# Shaping a helical minibinder against a DUF488 protein

The starting design is a 64-residue minibinder that lays its first two helices against a DUF488 family protein from Nitrososphaerota. The structures and binding effects described here are all predictions, drawn from assessing modelled interfaces rather than from measurements.

Target sequence: MIKTKRIYDPKEDSDGIRILITRKWPPGQKKDRFDEWIKDLSPEEDTLNKWEDSKRTEEDWKRYSVKFYPQMKESKAVDKIEELRQRSKKGETITLLCFCEKGEHCHRYIVKSLIEGSSTVIESD

Starting binder: SFSEILEQLLQLMLEFAAEDGPDRARFRAAAARLVDADDEEGLRRLREERQRAVRERIRRRQAQ

This is the structural model for those sequences.
């Protein structure tokens, strides 16, 4: 099962394996907040900075997405997506962690859809 | 509009994701550069080039 959560939300046993997919260490968080860190599933620095410096409109997210989806098609990201897919099929619960607020666009929802092979991105934890 | 071209490019990326090799890398680099430059005409040309490449791939598969 693939779940998504903010790293700042309470840690729960039902989260299973907690995997950080941010580019940078989340401010104020200790190492015990996550089990794994897979930077290959995080946006490249320029892609992230352009989004963070934008007005974060729907068009800005399209600009982000046009850069992020091809990045997720690179071999290093594809390999990680396939690994997580197989772990989930074998019964692992995996929670993808990022620091974006609920109701905001976030790559954690895209990565979840890619692992699940879904054509629909559901922007809800 | 600029937003519409972005949406069309994204749909092309999602529908024809099976491409590998140099064409994927070239498309990715061009898309990123043109988006960052707000180059609407450049993005329109890239979309048209991508549409042609997709149509040509479909044609080759049907000719086999």
């Amino acid at each position: 099962m693939i779940k998504t959560k903010r790293i700042y939300d309470p840690k729960e046993d039902s989260d299973g394996i907690r995997i950080l997919i941010t580019r940078k260490w989340p401010p104020g968080q200790k190492k015990d907040r996550f089990d794994e860190w897979i930077k290959d599933l995080s946006p490249e620095e320029d892609t992230l900075n352009k989004w963070e410096d934008s007005k974060r409109t729907e068009e800005d997210w399209k600009r982000y997405s046009v850069k992020f989806y091809p990045q997720m098609k690179e071999s290093k990201a594809v390999d990680k997506i396939e690994e997580l897919r197989q772990r989930s099929k074998k019964g692992e619960t995996i929670t993808l962690l990022c620091f974006c607020e609920k109701g905001e666009h976030c790559h954690r929802y895209i990565v979840k859809s890619l692992i699940e092979g879904s054509s629909t991105v559901i922007e809800s934890d | 509009s600029f937003s519409e071209i972005l949406e069309q490019l994204l749909q092309l990326m999602l529908e024809f994701a099976a491409e590998d090799g140099p064409d994927r890398a070239r498309f990715r680099a061009a898309a990123a550069r043109l988006v960052d430059a707000d180059d609407e005409e450049g993005l329109r040309r890239l979309r048209e080039e991508r549409q042609r490449a997709v149509r040509e791939r479909i044609r080759r598969r049907q000719a086999q």

Binder helix 1 runs along a mostly helical stretch of the target, from E59 and K62 past V66 and Y69 to K73. Helix 2 lies alongside it, and binder residues R28, D36 and D38 form salt bridges with the target. Each variant is compared with the reference, the best design up to that point. Swaps always name binder residues.

## The charged patch around target K62 and K67

The first swap is S3Q, at a serine near the start of helix 1 that hydrogen-bonds to target K62. It is predicted to weaken binding. The glutamine rests against target E59 and the hydrogen bond is gone, suggesting that a short side chain is better placed to meet the lysine.

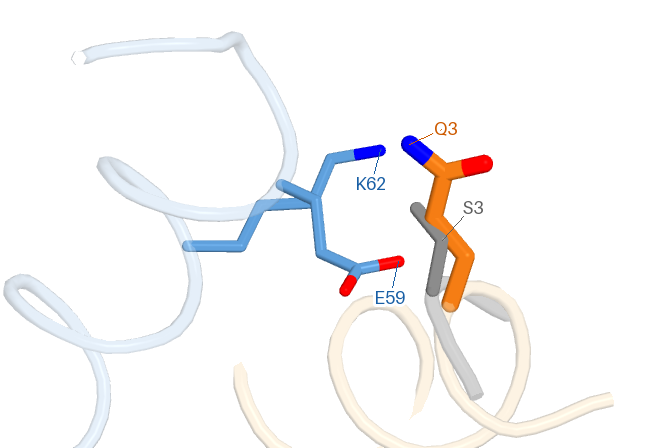
S3Q near target E59 and K62, with the old side chain in gray, the new one in orange and target residues in blue. Here and below, any dashes link polar atoms that lie close in one sampled model; a bond that most other predictions lack is treated as absent in the text.

L10G+L14M+V35R+D36I alters both helices. The two leucines touch target Y69, with L10 also reaching S65. Binder V35 meets target R63 through packing and a backbone hydrogen bond, while D36 pairs with target K50 and K67. The modelled interaction gets much weaker, and no reliable binding arrangement emerges. Lost packing, a helix-loosening glycine and a more positive surface facing basic residues could all contribute, but no single swap can be blamed.

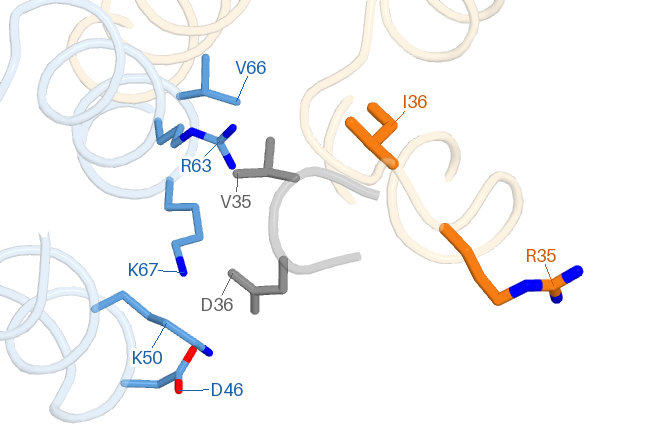
V35R+D36I overlaid on the earlier pose, with target D46, K50, R63, V66 and K67.

D36Y changes only the aspartate, which bridges to target K50 and K67 but also sits near the like-charged target D46. This variant underperforms badly in silico, again without a dependable placement. The attraction to the lysines probably matters more than any repulsion from D46, and tyrosine has no charge to offer them.

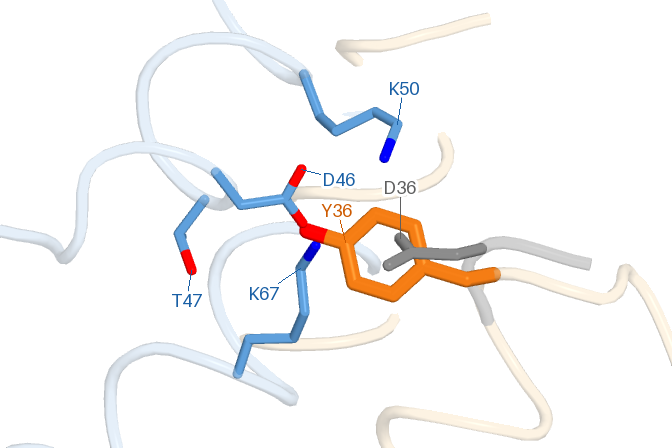
D36Y overlaid on the earlier pose, with target D46, T47, K50 and K67.

L6V shortens a helix 1 leucine that lies against target K62, R63 and V66. Predicted binding falls sharply. Valine keeps K62 and V66 but misses R63, and binder V35 loses its backbone hydrogen bond to that arginine. Leucine's extra reach may help seat both helices, and valine is also a poorer helix former.

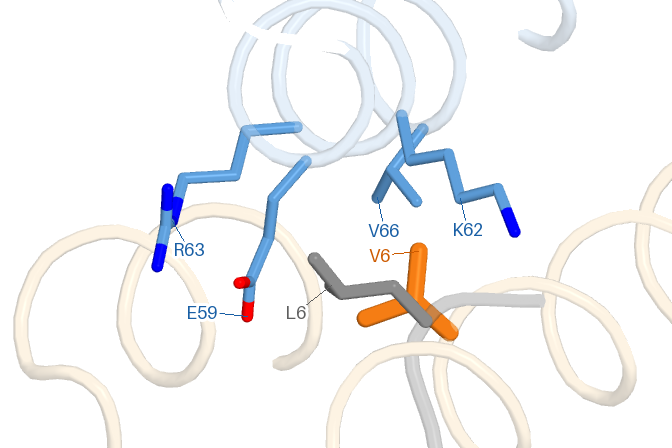
L6V beside target E59, K62, R63 and V66.

## The surface around target Y69

M13Y puts an aromatic ring in place of a methionine that contacts target V66 and P70. The modelled interaction is essentially unchanged. Tyrosine gives up V66, keeps P70 and reaches Y69 and K73, which looks like an even trade. The reference keeps its methionine.

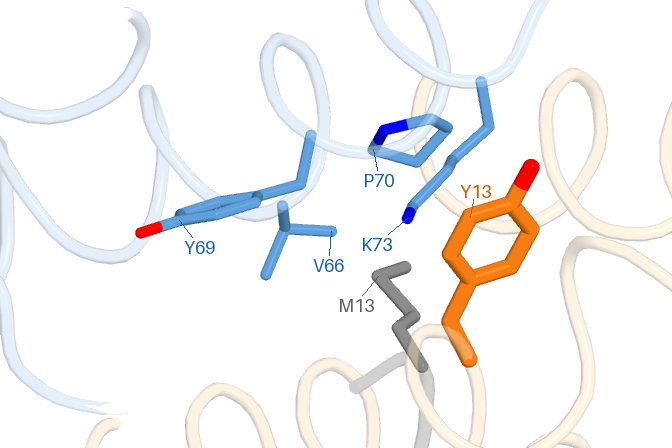
M13Y among target V66, Y69, P70 and K73.

One turn earlier on helix 1, L10F enlarges the leucine that sits on target S65 and Y69. The swap is predicted to weaken binding greatly. Phenylalanine holds on to Y69 alone, so the rigid ring may fit poorly with the binder seated as it is here.

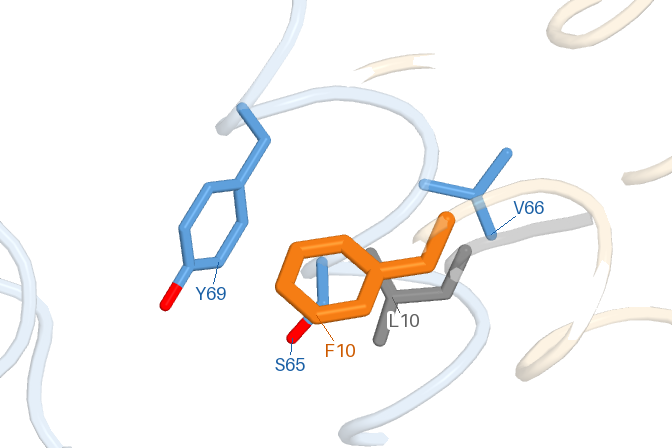
L10F beside target S65, V66 and Y69.

L14I rearranges the branching of another side chain resting on target Y69. This variant outperforms the starting design in silico and becomes the reference. Isoleucine keeps Y69 and adds S119, in a target loop. Binder M13 now touches Y69 and binder R24 touches K73, while F2 and L6 let go of target E59 and R63, respectively. Branching close to the backbone seems to suit the space between the tyrosine and the loop.

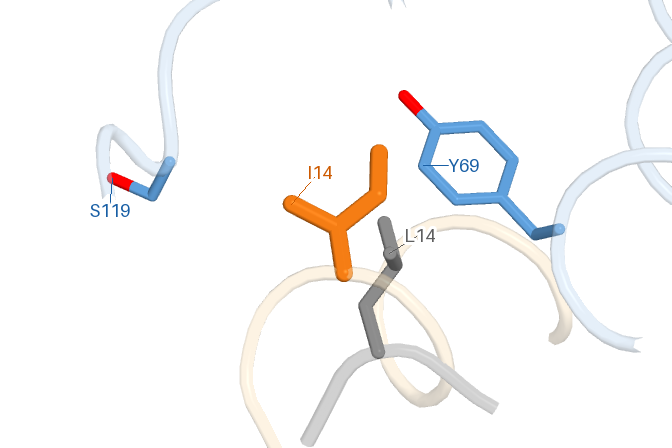
L14I with target Y69 and S119.

On helix 2, R28Y replaces an arginine that forms salt bridges with target E44 and E74 and lies against P70 and Q71. Predicted binding stays about level, so the swap is not kept. Tyrosine settles against target Y69, P70 and K73, and the backbone of binder A17 gains a hydrogen bond to K73. Those gains may simply offset the missing salt bridges and the loss of other contacts, including binder A32 with target K67.

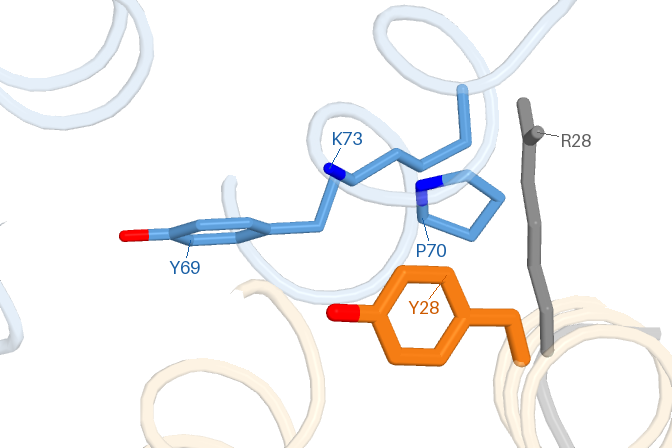
R28Y with target Y69, P70 and K73, the old binder overlaid on the new pose.

L10F is next made in the reference carrying I14, where the leucine touches target K62, S65, V66 and Y69. The modelled interaction gets far weaker. The ring reaches S65 and Y69 but not the other two, and binder I14 loses target S119 while M13 loses Y69. In this setting, the extra bulk appears to unsettle its neighbours.

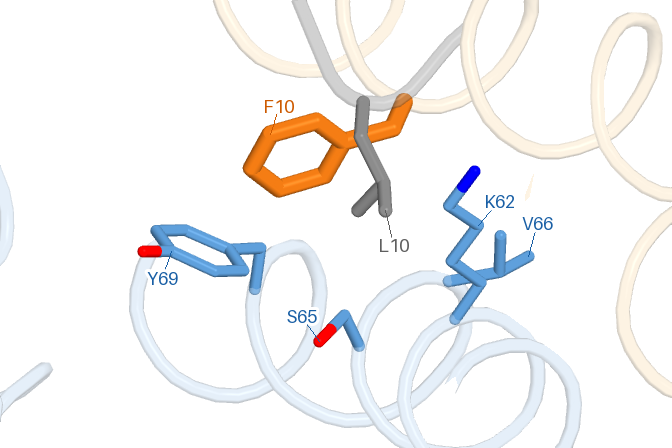
L10F in the I14 design, with target K62, S65, V66 and Y69.

## Along helix 1

S3Y replaces the serine that hydrogen-bonds to target K62 and, in this reference, also touches E59. The variant underperforms in silico. Tyrosine spreads across target E58, E59 and K62 but makes no hydrogen bond. As with glutamine, a larger side chain does not seem to make up for serine's polar contact.

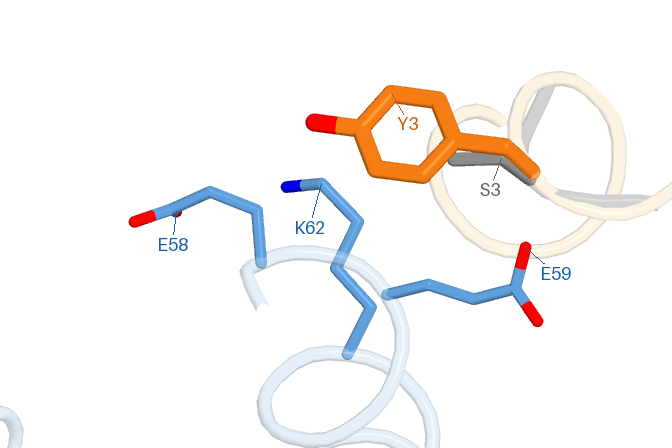
S3Y beside target E58, E59 and K62.

E7K reverses the charge of a glutamate that lies against target K62 and forms a salt bridge with it. There is little change in predicted binding, and the reference stands. The new lysine only grazes K62. The salt bridge probably contributes little, as is common for ion pairs that water can reach.

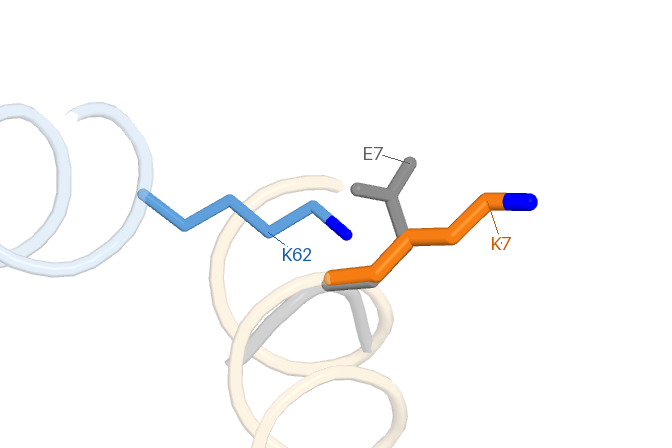
E7K next to target K62.

I14F introduces a ring where isoleucine touches target Y69 and S119. The modelled interaction weakens. Phenylalanine keeps Y69 but exchanges S119 for K73. Of the leucine, isoleucine and phenylalanine modelled here, only isoleucine reaches the loop, which may explain its advantage.

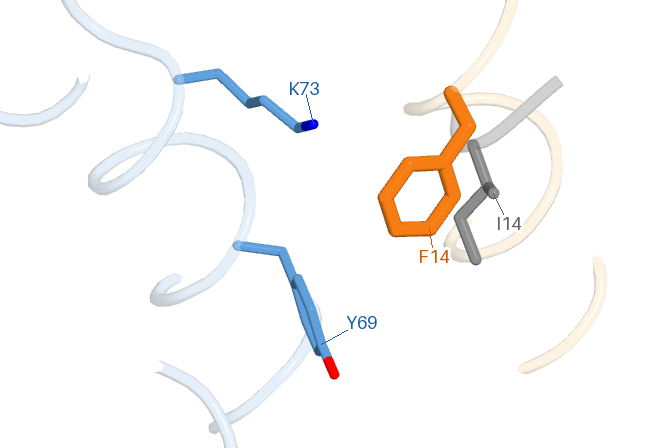
I14F with target Y69 and K73, the old binder overlaid on the new pose.

## Where both helices meet the target

L9I+A17S+R28Y+A32V makes changes across both helices. In the reference, binder L9 only brushes target V66, and A17 has no consistent partner. Binder R28 bridges to target E44 and E74, and A32 touches K67. The combination is predicted to strengthen binding, and all four swaps go into the new reference.

Binder S17 makes a backbone hydrogen bond to target K73, Y28 covers Y69, P70 and K73, and V32 reaches both V66 and K67. Binder I9 has no lasting target contact, and D36 loses its bridge to K50. R28Y alone was neutral and came with the loss of A32's contact, so the larger valine may complement the tyrosine by filling that gap. The individual contributions remain unresolved.

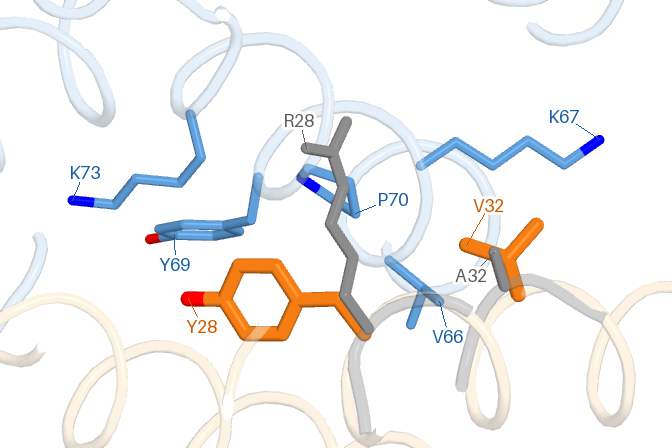
R28Y+A32V with target V66, K67, Y69, P70 and K73, the old binder overlaid on the new pose.

D36L puts a nonpolar side chain of similar size in place of the aspartate, whose remaining salt bridge is to target K67. Predicted binding drops steeply, with no trustworthy docked arrangement. Tyrosine, leucine and, within a combination, isoleucine have all had this result, which points to a need for negative charge at this position.

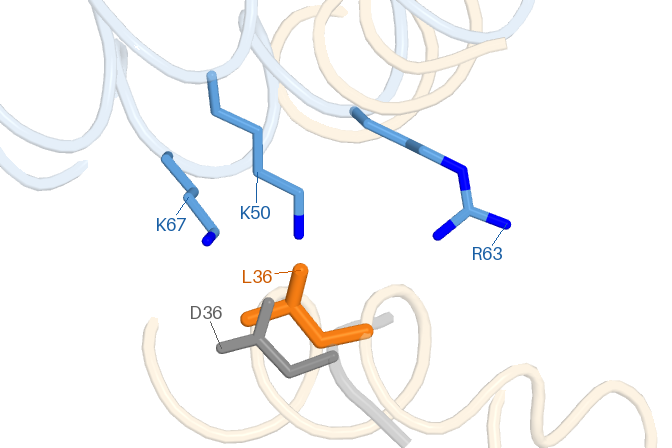
D36L overlaid on the earlier pose, with target K50, R63 and K67.

L10F is now made in the reference carrying I9, S17, Y28 and V32, with the leucine still touching target K62, S65, V66 and Y69. The modelled interaction gets stronger, and F10 is carried forward. The ring lies on S65 and Y69. Binder F2 and S3 gain contact with target E59 and I9 reaches V66, while E7 loses its salt bridge and S17 its backbone hydrogen bond.

Phenylalanine touched the same target residues when it fared badly in the I14 design, so its own contacts do not explain the reversal. The intervening swaps may have seated the helices in a way that accommodates the ring.

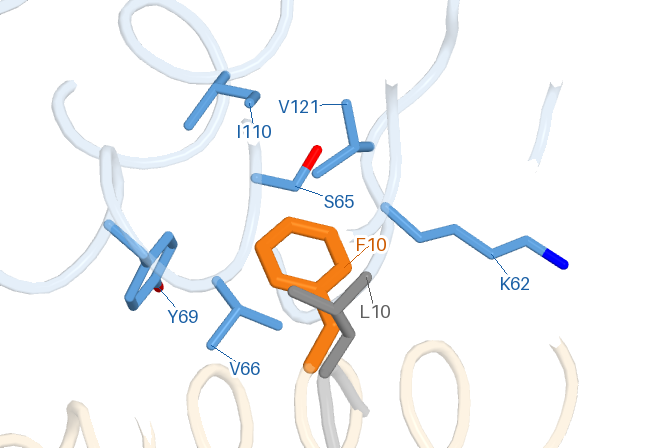
L10F with target K62, S65, V66, Y69, I110 and V121.

F10L+I14L+S17A+R44V restores three starting residues and alters one on helix 3. Binder F10 touches target S65 and Y69, I14 touches Y69 and S119, and S17 now hydrogen-bonds to Y69 and K73. Binder R44 has no regular contact with the target. The variant underperforms the reference in silico.

Binder L10 regains target K62 and V66, but L14 misses S119, and A17 keeps only a backbone hydrogen bond to K73. V44 makes no steady contact either. The decline agrees with the earlier gains from I14 and F10, though these swaps cannot be separated here.

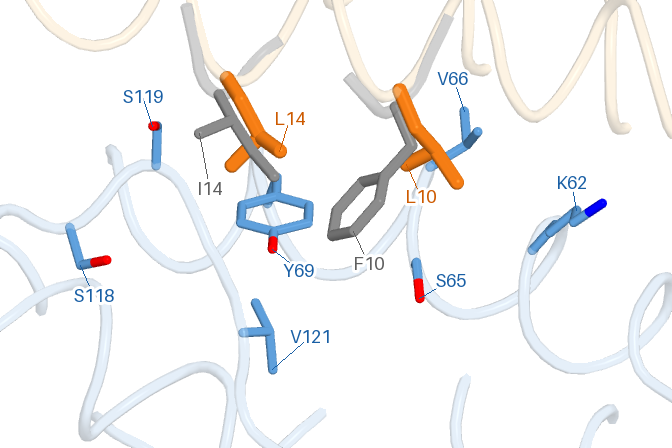
F10L+I14L with target K62, S65, V66, Y69, S118, S119 and V121.

Y28A removes the ring that covers target Y69, P70 and K73. It is predicted to weaken binding. Alanine touches only P70, binder S17 loses its hydrogen bond to K73, and V32 loses P70, although F10 picks up target V121. Since arginine and tyrosine performed alike earlier, the position probably needs a side chain large enough to engage the target, not necessarily an aromatic one.

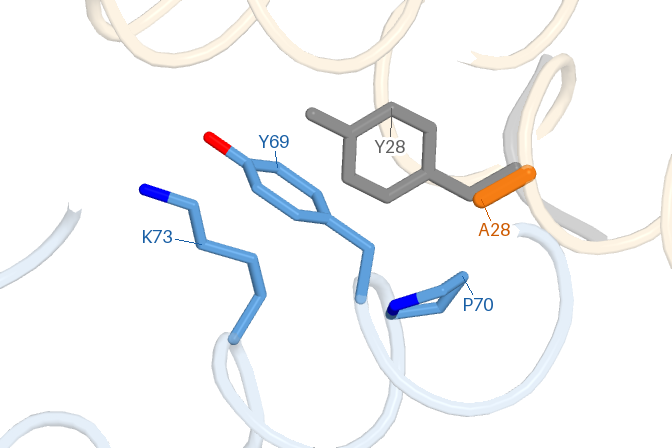
Y28A beside target Y69, P70 and K73.

## What this target wants from a binder

The best design overall is L9I+L10F+L14I+A17S+R28Y+A32V. Its interface is modelled with confidence, and it far outperforms the starting design in silico.

Final binder: SFSEILEQIFQLMIEFSAEDGPDRARFYAAAVRLVDADDEEGLRRLREERQRAVRERIRRRQAQ

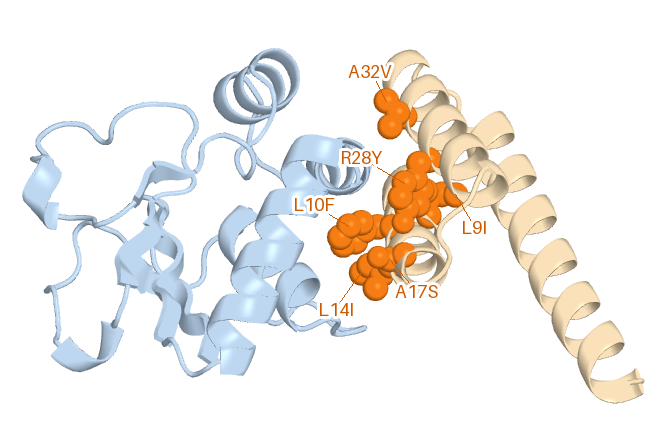
The final complex, with the target in pale blue, the binder in pale orange and side chains that differ from the start as orange spheres.

The predictions favor close packing around target V66, Y69 and P70. That means isoleucine at binder position 14, reaching target S119, and a large side chain at 28. Position 13 accepts methionine or tyrosine. Phenylalanine at 10 is favored only alongside I9, S17, Y28 and V32, a set that improved the design as a group; without them, leucine is strongly preferred.

Toward the target's basic patch, the models favor aspartate at binder position 36 facing K67, leucine at 6, and a small hydrogen-bonding serine at 3 facing K62. The charge at 7 seems to matter little. Binder F2, V35 and D38 also contact target R63, but none was changed on its own.

The predictions argue most strongly against an uncharged, hydrophobic replacement at 36 or shortening position 6 to valine. They also disfavor larger side chains at 3, phenylalanine at 14 and alanine at 28.